# A helical minibinder against lumazine synthase

The starting design is a 72-residue minibinder that lays its second and third helices against a mostly helical surface of bacterial 6,7-dimethyl-8-ribityllumazine synthase, an enzyme of riboflavin biosynthesis.

Target sequence: MVSIEGRFNDASNFRIAIVVARFNDLITNKLLSGCIDCLQRHGVDTSESSPQLDIIWVPGSMELPLICQSLASKGKYQVLITLGAVIRGDTPHFEVVINESSKGIASVARENGIPIIYGVLTTDTMQQALERAGIKSNLGWNYALQALEMASLMKALR

Starting binder sequence: NSRRERRRNHRELAKIDLKGMSKLEFFDKAEDILPIEELVQLIEAAGPDIESAEDVFAEYEKIHAANEAADQ

Every verdict on binding comes from a computed assessment of a predicted structure, and nothing is measured.

On binder helix 2, L24 and F27 cover target L26, with L24 also reaching target N29. Salt bridges join binder K23 to target D25, and binder D28 and E31 to target K30. On helix 3, I36 lies against target Q127, E131 and I135, V40 against target M126 and Q127, and I43 against target L26 and L130. Binder loop residue E51 sits near the like-charged target D25.

Each step mutates the parent sequence, the best binder so far, and is judged against it.

## The nonpolar face of helices 2 and 3

The first step, V40S, leaves the modelled interaction about as strong as before. Serine keeps valine's contacts with target M126 and Q127, while binder I36 and L39 gain contact with target L130, and binder E44 with target M126. A small polar residue appears adequate here, but the added contacts bring no clear benefit, and valine stays.

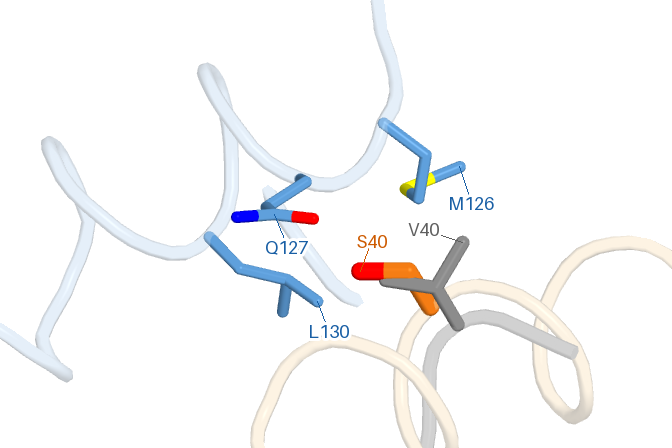
V40S beside target M126, Q127 and L130, with the old side chain in gray, the new one in orange and target residues in blue. Throughout, dashed lines are the polar contacts of just the one model drawn; the text goes by what most predictions agree on, which may be fewer bonds.

With F27L, the modelled interaction gets weaker. Phenylalanine rests on target L26 in the parent sequence, whereas the variant cannot be placed reliably. Since leucine is also hydrophobic, the ring's size or flat shape probably matters.

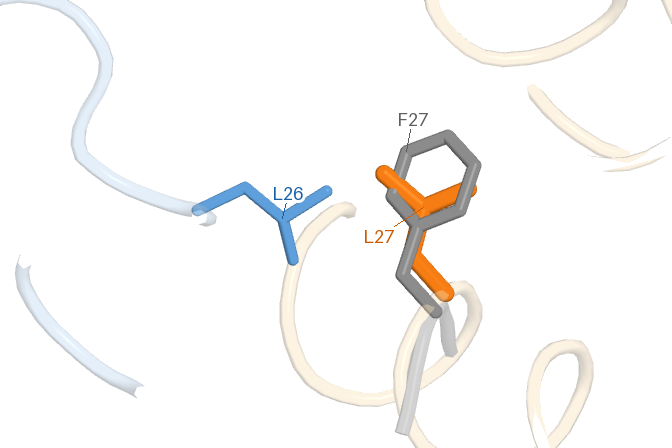
F27L with target L26.

I36A/L39V/V40P makes the modelled interaction much weaker, and no dependable arrangement emerges. Alanine shortens the side chain that reaches target Q127, E131 and I135, and valine replaces a leucine that grazes target L130 and I135. Proline, at the position facing target M126 and Q127, lacks the amide hydrogen needed for a regular helical hydrogen bond. Lost packing and a distorted helix 3 are both plausible, but cannot be told apart.

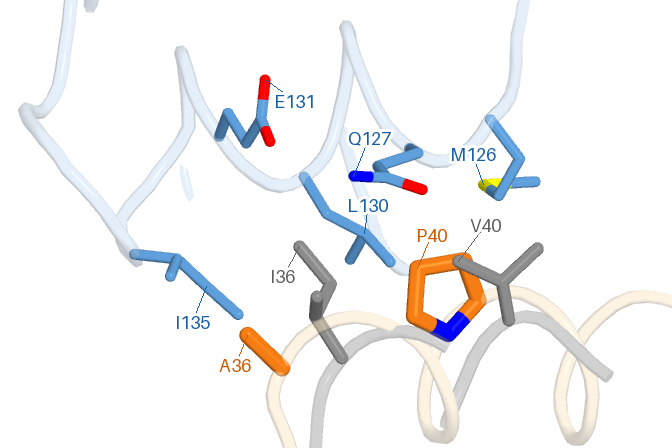
I36A and V40P, laid onto the earlier design's pose, with target M126, Q127, L130, E131 and I135.

The modelled interaction also weakens sharply with F27H/E37F/I43R, whose placement is uncertain. In the parent sequence, F27 and I43 both cover target L26, I43 also meets target L130, and E37 only brushes target Q127. A polar ring and a positive charge seem poor partners for two leucines, although no single mutation can be blamed.

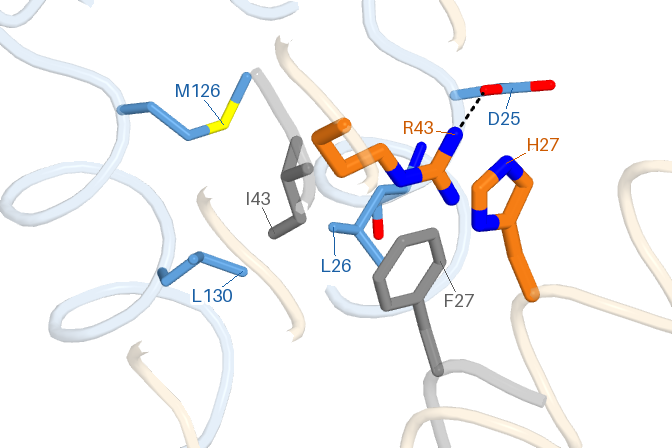
I43R and F27H with target D25, L26, M126 and L130.

L24D weakens the modelled interaction. Leucine's contacts with target L26 and N29 give way to a complex with no trustworthy geometry. Aspartate is shorter and charged, so it probably covers target L26 poorly and may be repelled by the adjacent target D25.

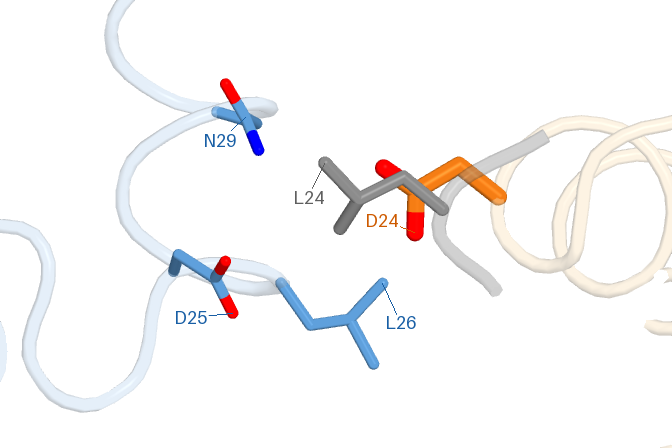
L24D with target D25, L26 and N29.

## The edge along target K30, Q127 and I135

After E31L, the modelled interaction is essentially unchanged. The salt bridge to target K30 is exchanged for nonpolar contact with target I135, and binder E51 no longer lies close to target D25. These effects may cancel, or binder D28 may be partner enough for the lysine. The mutation is not carried forward.

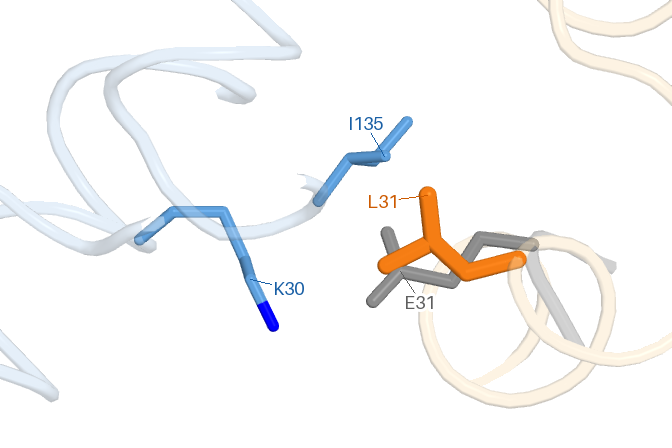
E31L with target K30 and I135.

I36M likewise makes little difference to the modelled interaction. Methionine keeps contact with target Q127 but gives up target E131 and I135, and the close approach of binder E51 to target D25 disappears. Isoleucine stays, though its full set of contacts does not seem essential.

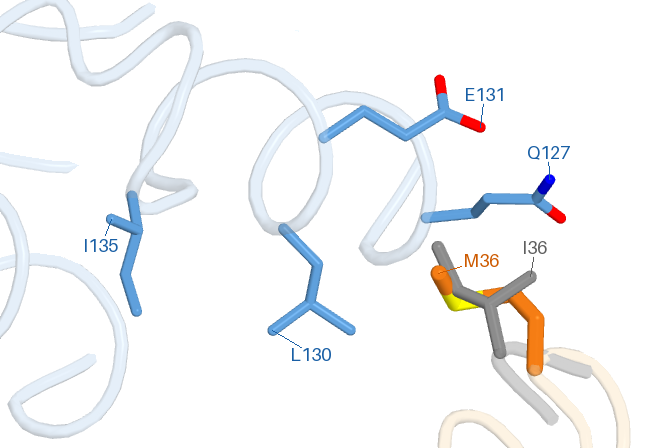
I36M with target Q127, L130, E131 and I135.

At the same position, I36H gives a much weaker modelled interaction. Isoleucine fits against target Q127, E131 and I135, but the histidine variant finds no convincing position. Taken with the methionine result, this suggests that the site accepts nonpolar chains of different shapes more readily than a rigid, polar ring.

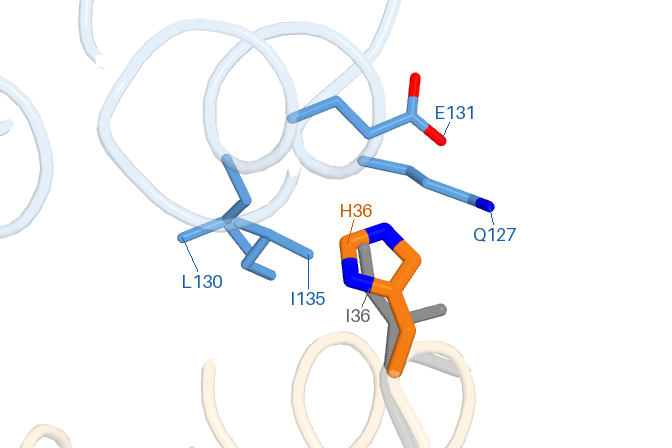
I36H with target Q127, L130, E131 and I135.

The modelled interaction holds steady with E37T. Glutamate and threonine both merely skim target Q127, so the charge at this position probably matters little. Binder E51 again loses its proximity to target D25 without an evident gain. The starting design remains the parent sequence.

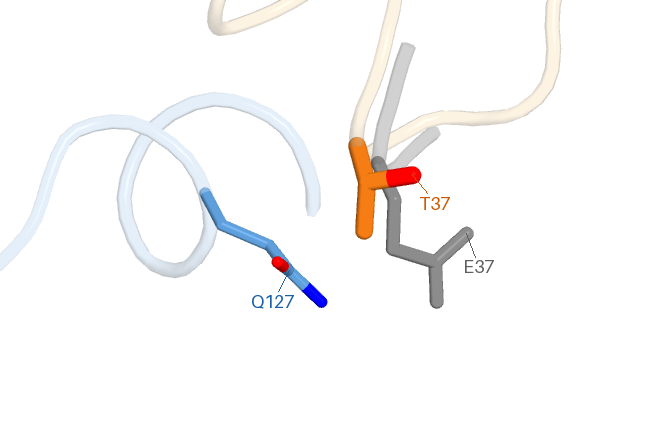
E37T with target Q127.

## Helix 2 over target D25 and L26

L24F makes the modelled interaction stronger. Phenylalanine retains leucine's contacts with target L26 and N29 and extends to target D25, while binder K23 now also leans on target L26. The broad, uncharged ring probably covers more of this surface, a reading that also fits the loss with short, charged aspartate. This variant becomes the parent sequence.

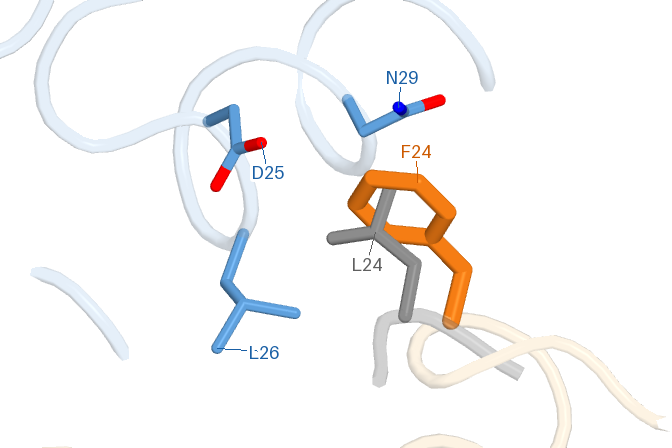
L24F with target D25, L26 and N29.

With K23A/F24Q/V40M, the modelled interaction gets far weaker, and the binder's position becomes uncertain. Alanine cannot form lysine's salt bridge to target D25, glutamine replaces the ring over target D25, L26 and N29, and methionine lengthens the side chain facing target M126 and Q127. Helix 2 may lose its hold, but the individual costs are unknown.

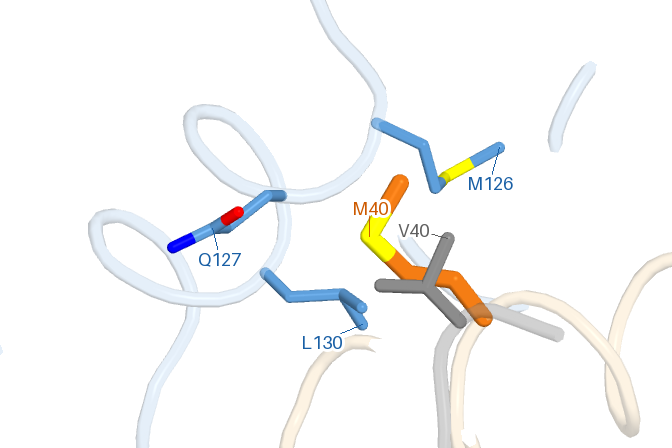
V40M with target M126, Q127 and L130.

F27D/E31G/E44T greatly weakens the modelled interaction and yields no reliable complex. Aspartate puts a charge where phenylalanine covers target L26. Glycine removes a salt bridge to target K30 and tends to destabilize helices, while threonine replaces a glutamate in only marginal contact with target M126. The earlier F27L result makes the lost ring a likely contributor, though this step does not isolate it.

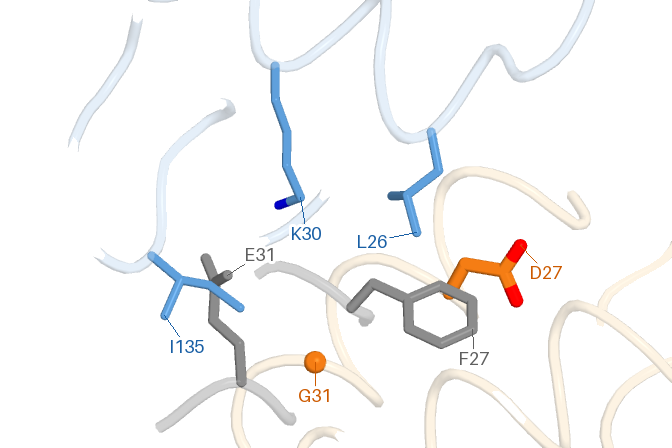
F27D and E31G with target L26, K30 and I135.

## Helix 3 and the loop beyond it

I50V has no appreciable effect on the modelled interaction. Neither residue at this binder loop position keeps a consistent contact with the target, which probably explains why removing one carbon matters so little. The parent sequence keeps isoleucine.

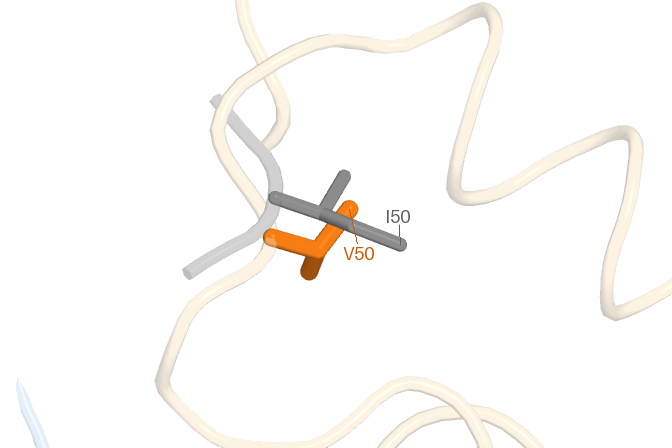
I50V, with no target residue close enough to be drawn.

The modelled interaction gets stronger with I43L. Isoleucine at this stage touches target L26, M126 and L130, and leucine keeps these while adding target I27. Binder F27 also gains contact with target K30 and L130, and binder L39 with target L130. Leucine and isoleucine are isomers, so the gain probably comes from shape: branching farther from the backbone may fit better where the two target helices meet. I43L joins L24F in the parent sequence.

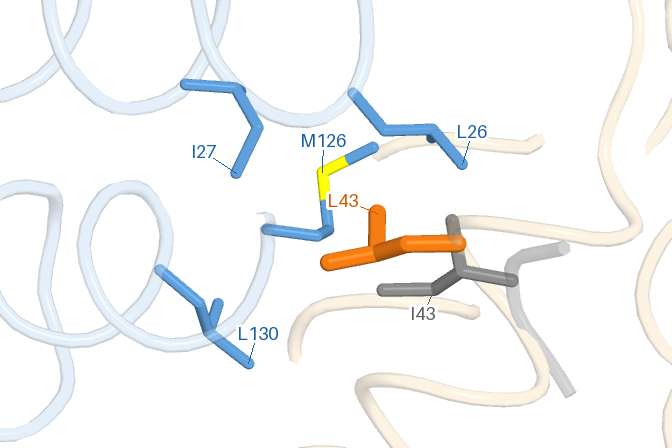
I43L with target L26, I27, M126 and L130.

L39R leaves the modelled interaction much weaker. Leucine sits against target L130, which arginine hardly reaches. Binder E31 gains contact with target G134 and a hydrogen bond to the backbone of target I135, but these do not make up the loss. The likely cost is a bulky, charged group beside a hydrophobic patch, and leucine stays.

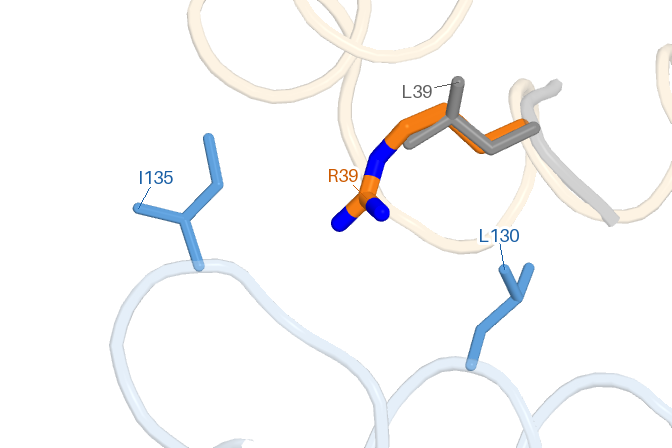
L39R with target L130 and I135.

The charge reversal E44K weakens the modelled interaction and is not kept. Both glutamate and lysine lie against target M126, so the contacts do not explain the difference. A longer-range electrostatic effect is possible.

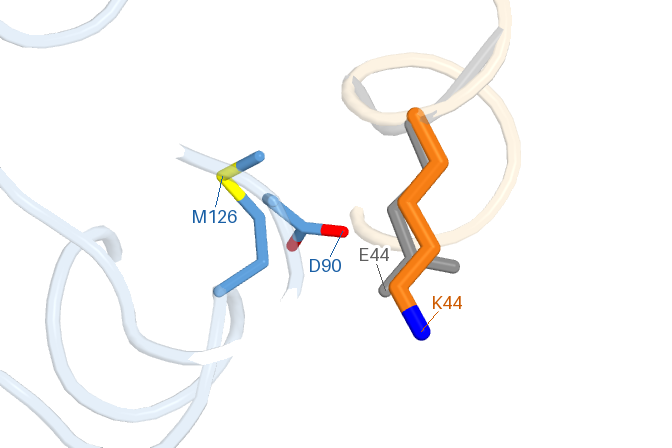
E44K with target D90 and M126.

D49V/I50V/I63V strengthens the modelled interaction and is carried forward. Binder V50 now rests on target L26, whereas I50 has no lasting contact. Binder P48 gains contact with target F23 and a backbone-to-backbone hydrogen bond with target N24. Elsewhere, binder I36 picks up target L130 as binder L39 loses it, and binder F27 leaves target K30.

Neither binder position 49 in the loop nor position 63 in helix 4 consistently touches the target, before or after. Because I50V alone makes no difference in an earlier parent sequence, the gain may reflect a loop repositioned by the combination. No one mutation can take the credit.

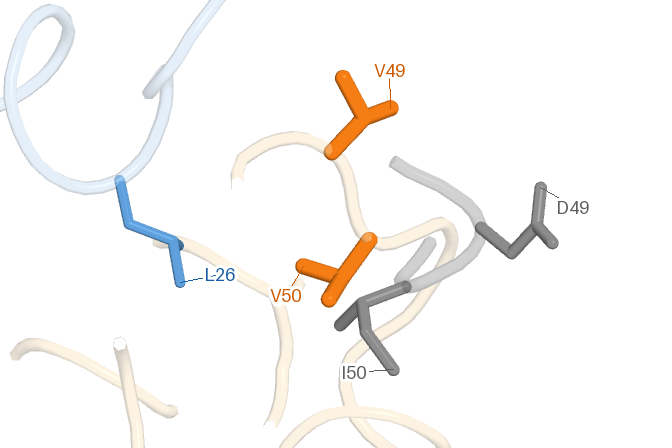
I50V and D49V with target L26.

## The assembled interface

The best design overall carries L24F/I43L/D49V/I50V/I63V. Its modelled interaction is much stronger than that of the starting design, and its interface is predicted with confidence.

Final binder sequence: NSRRERRRNHRELAKIDLKGMSKFEFFDKAEDILPIEELVQLLEAAGPVVESAEDVFAEYEKVHAANEAADQ

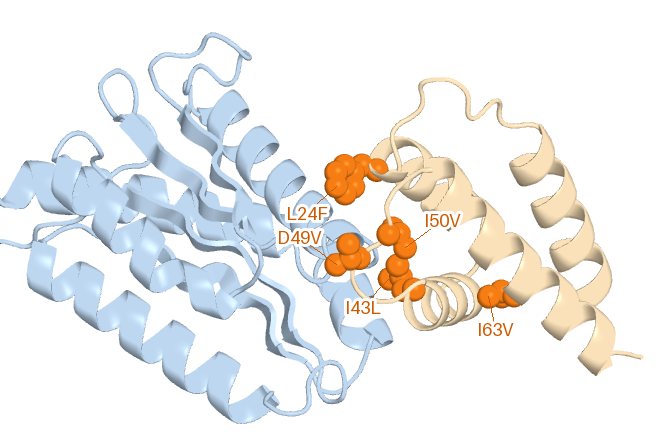
The whole final complex, with the target in pale blue, the binder in pale orange and side chains that differ from the start as orange spheres.

## What this target wants from a binder

The predictions favor a closely fitted hydrophobic cover over target L26 and L130. Of the residues tried, phenylalanine does best at binder positions 24 and 27, and leucine at 43. Shape counts alongside hydrophobicity, since leucine fares less well at the first two positions and isoleucine at the third. Binder position 36 accepts isoleucine or methionine, and position 39 favors leucine over arginine.

Around this center, the best model pairs binder K23 with target D25, and binder D28 and E31 with target K30, although leucine can replace E31 without evident cost. Glutamate is preferred to lysine at binder position 44, while 37 tolerates threonine and 40 serine. Valines at 49, 50 and 63 are favored as a set, with binder P48 and V50 extending the interface over target F23, N24 and L26.

The predictions argue against aspartate at binder position 24, histidine at 36 and arginine at 39. Less directly, because the evidence comes from combined mutations, they also discourage polar or charged residues at 27 and 43, and proline or glycine within the contacting helices.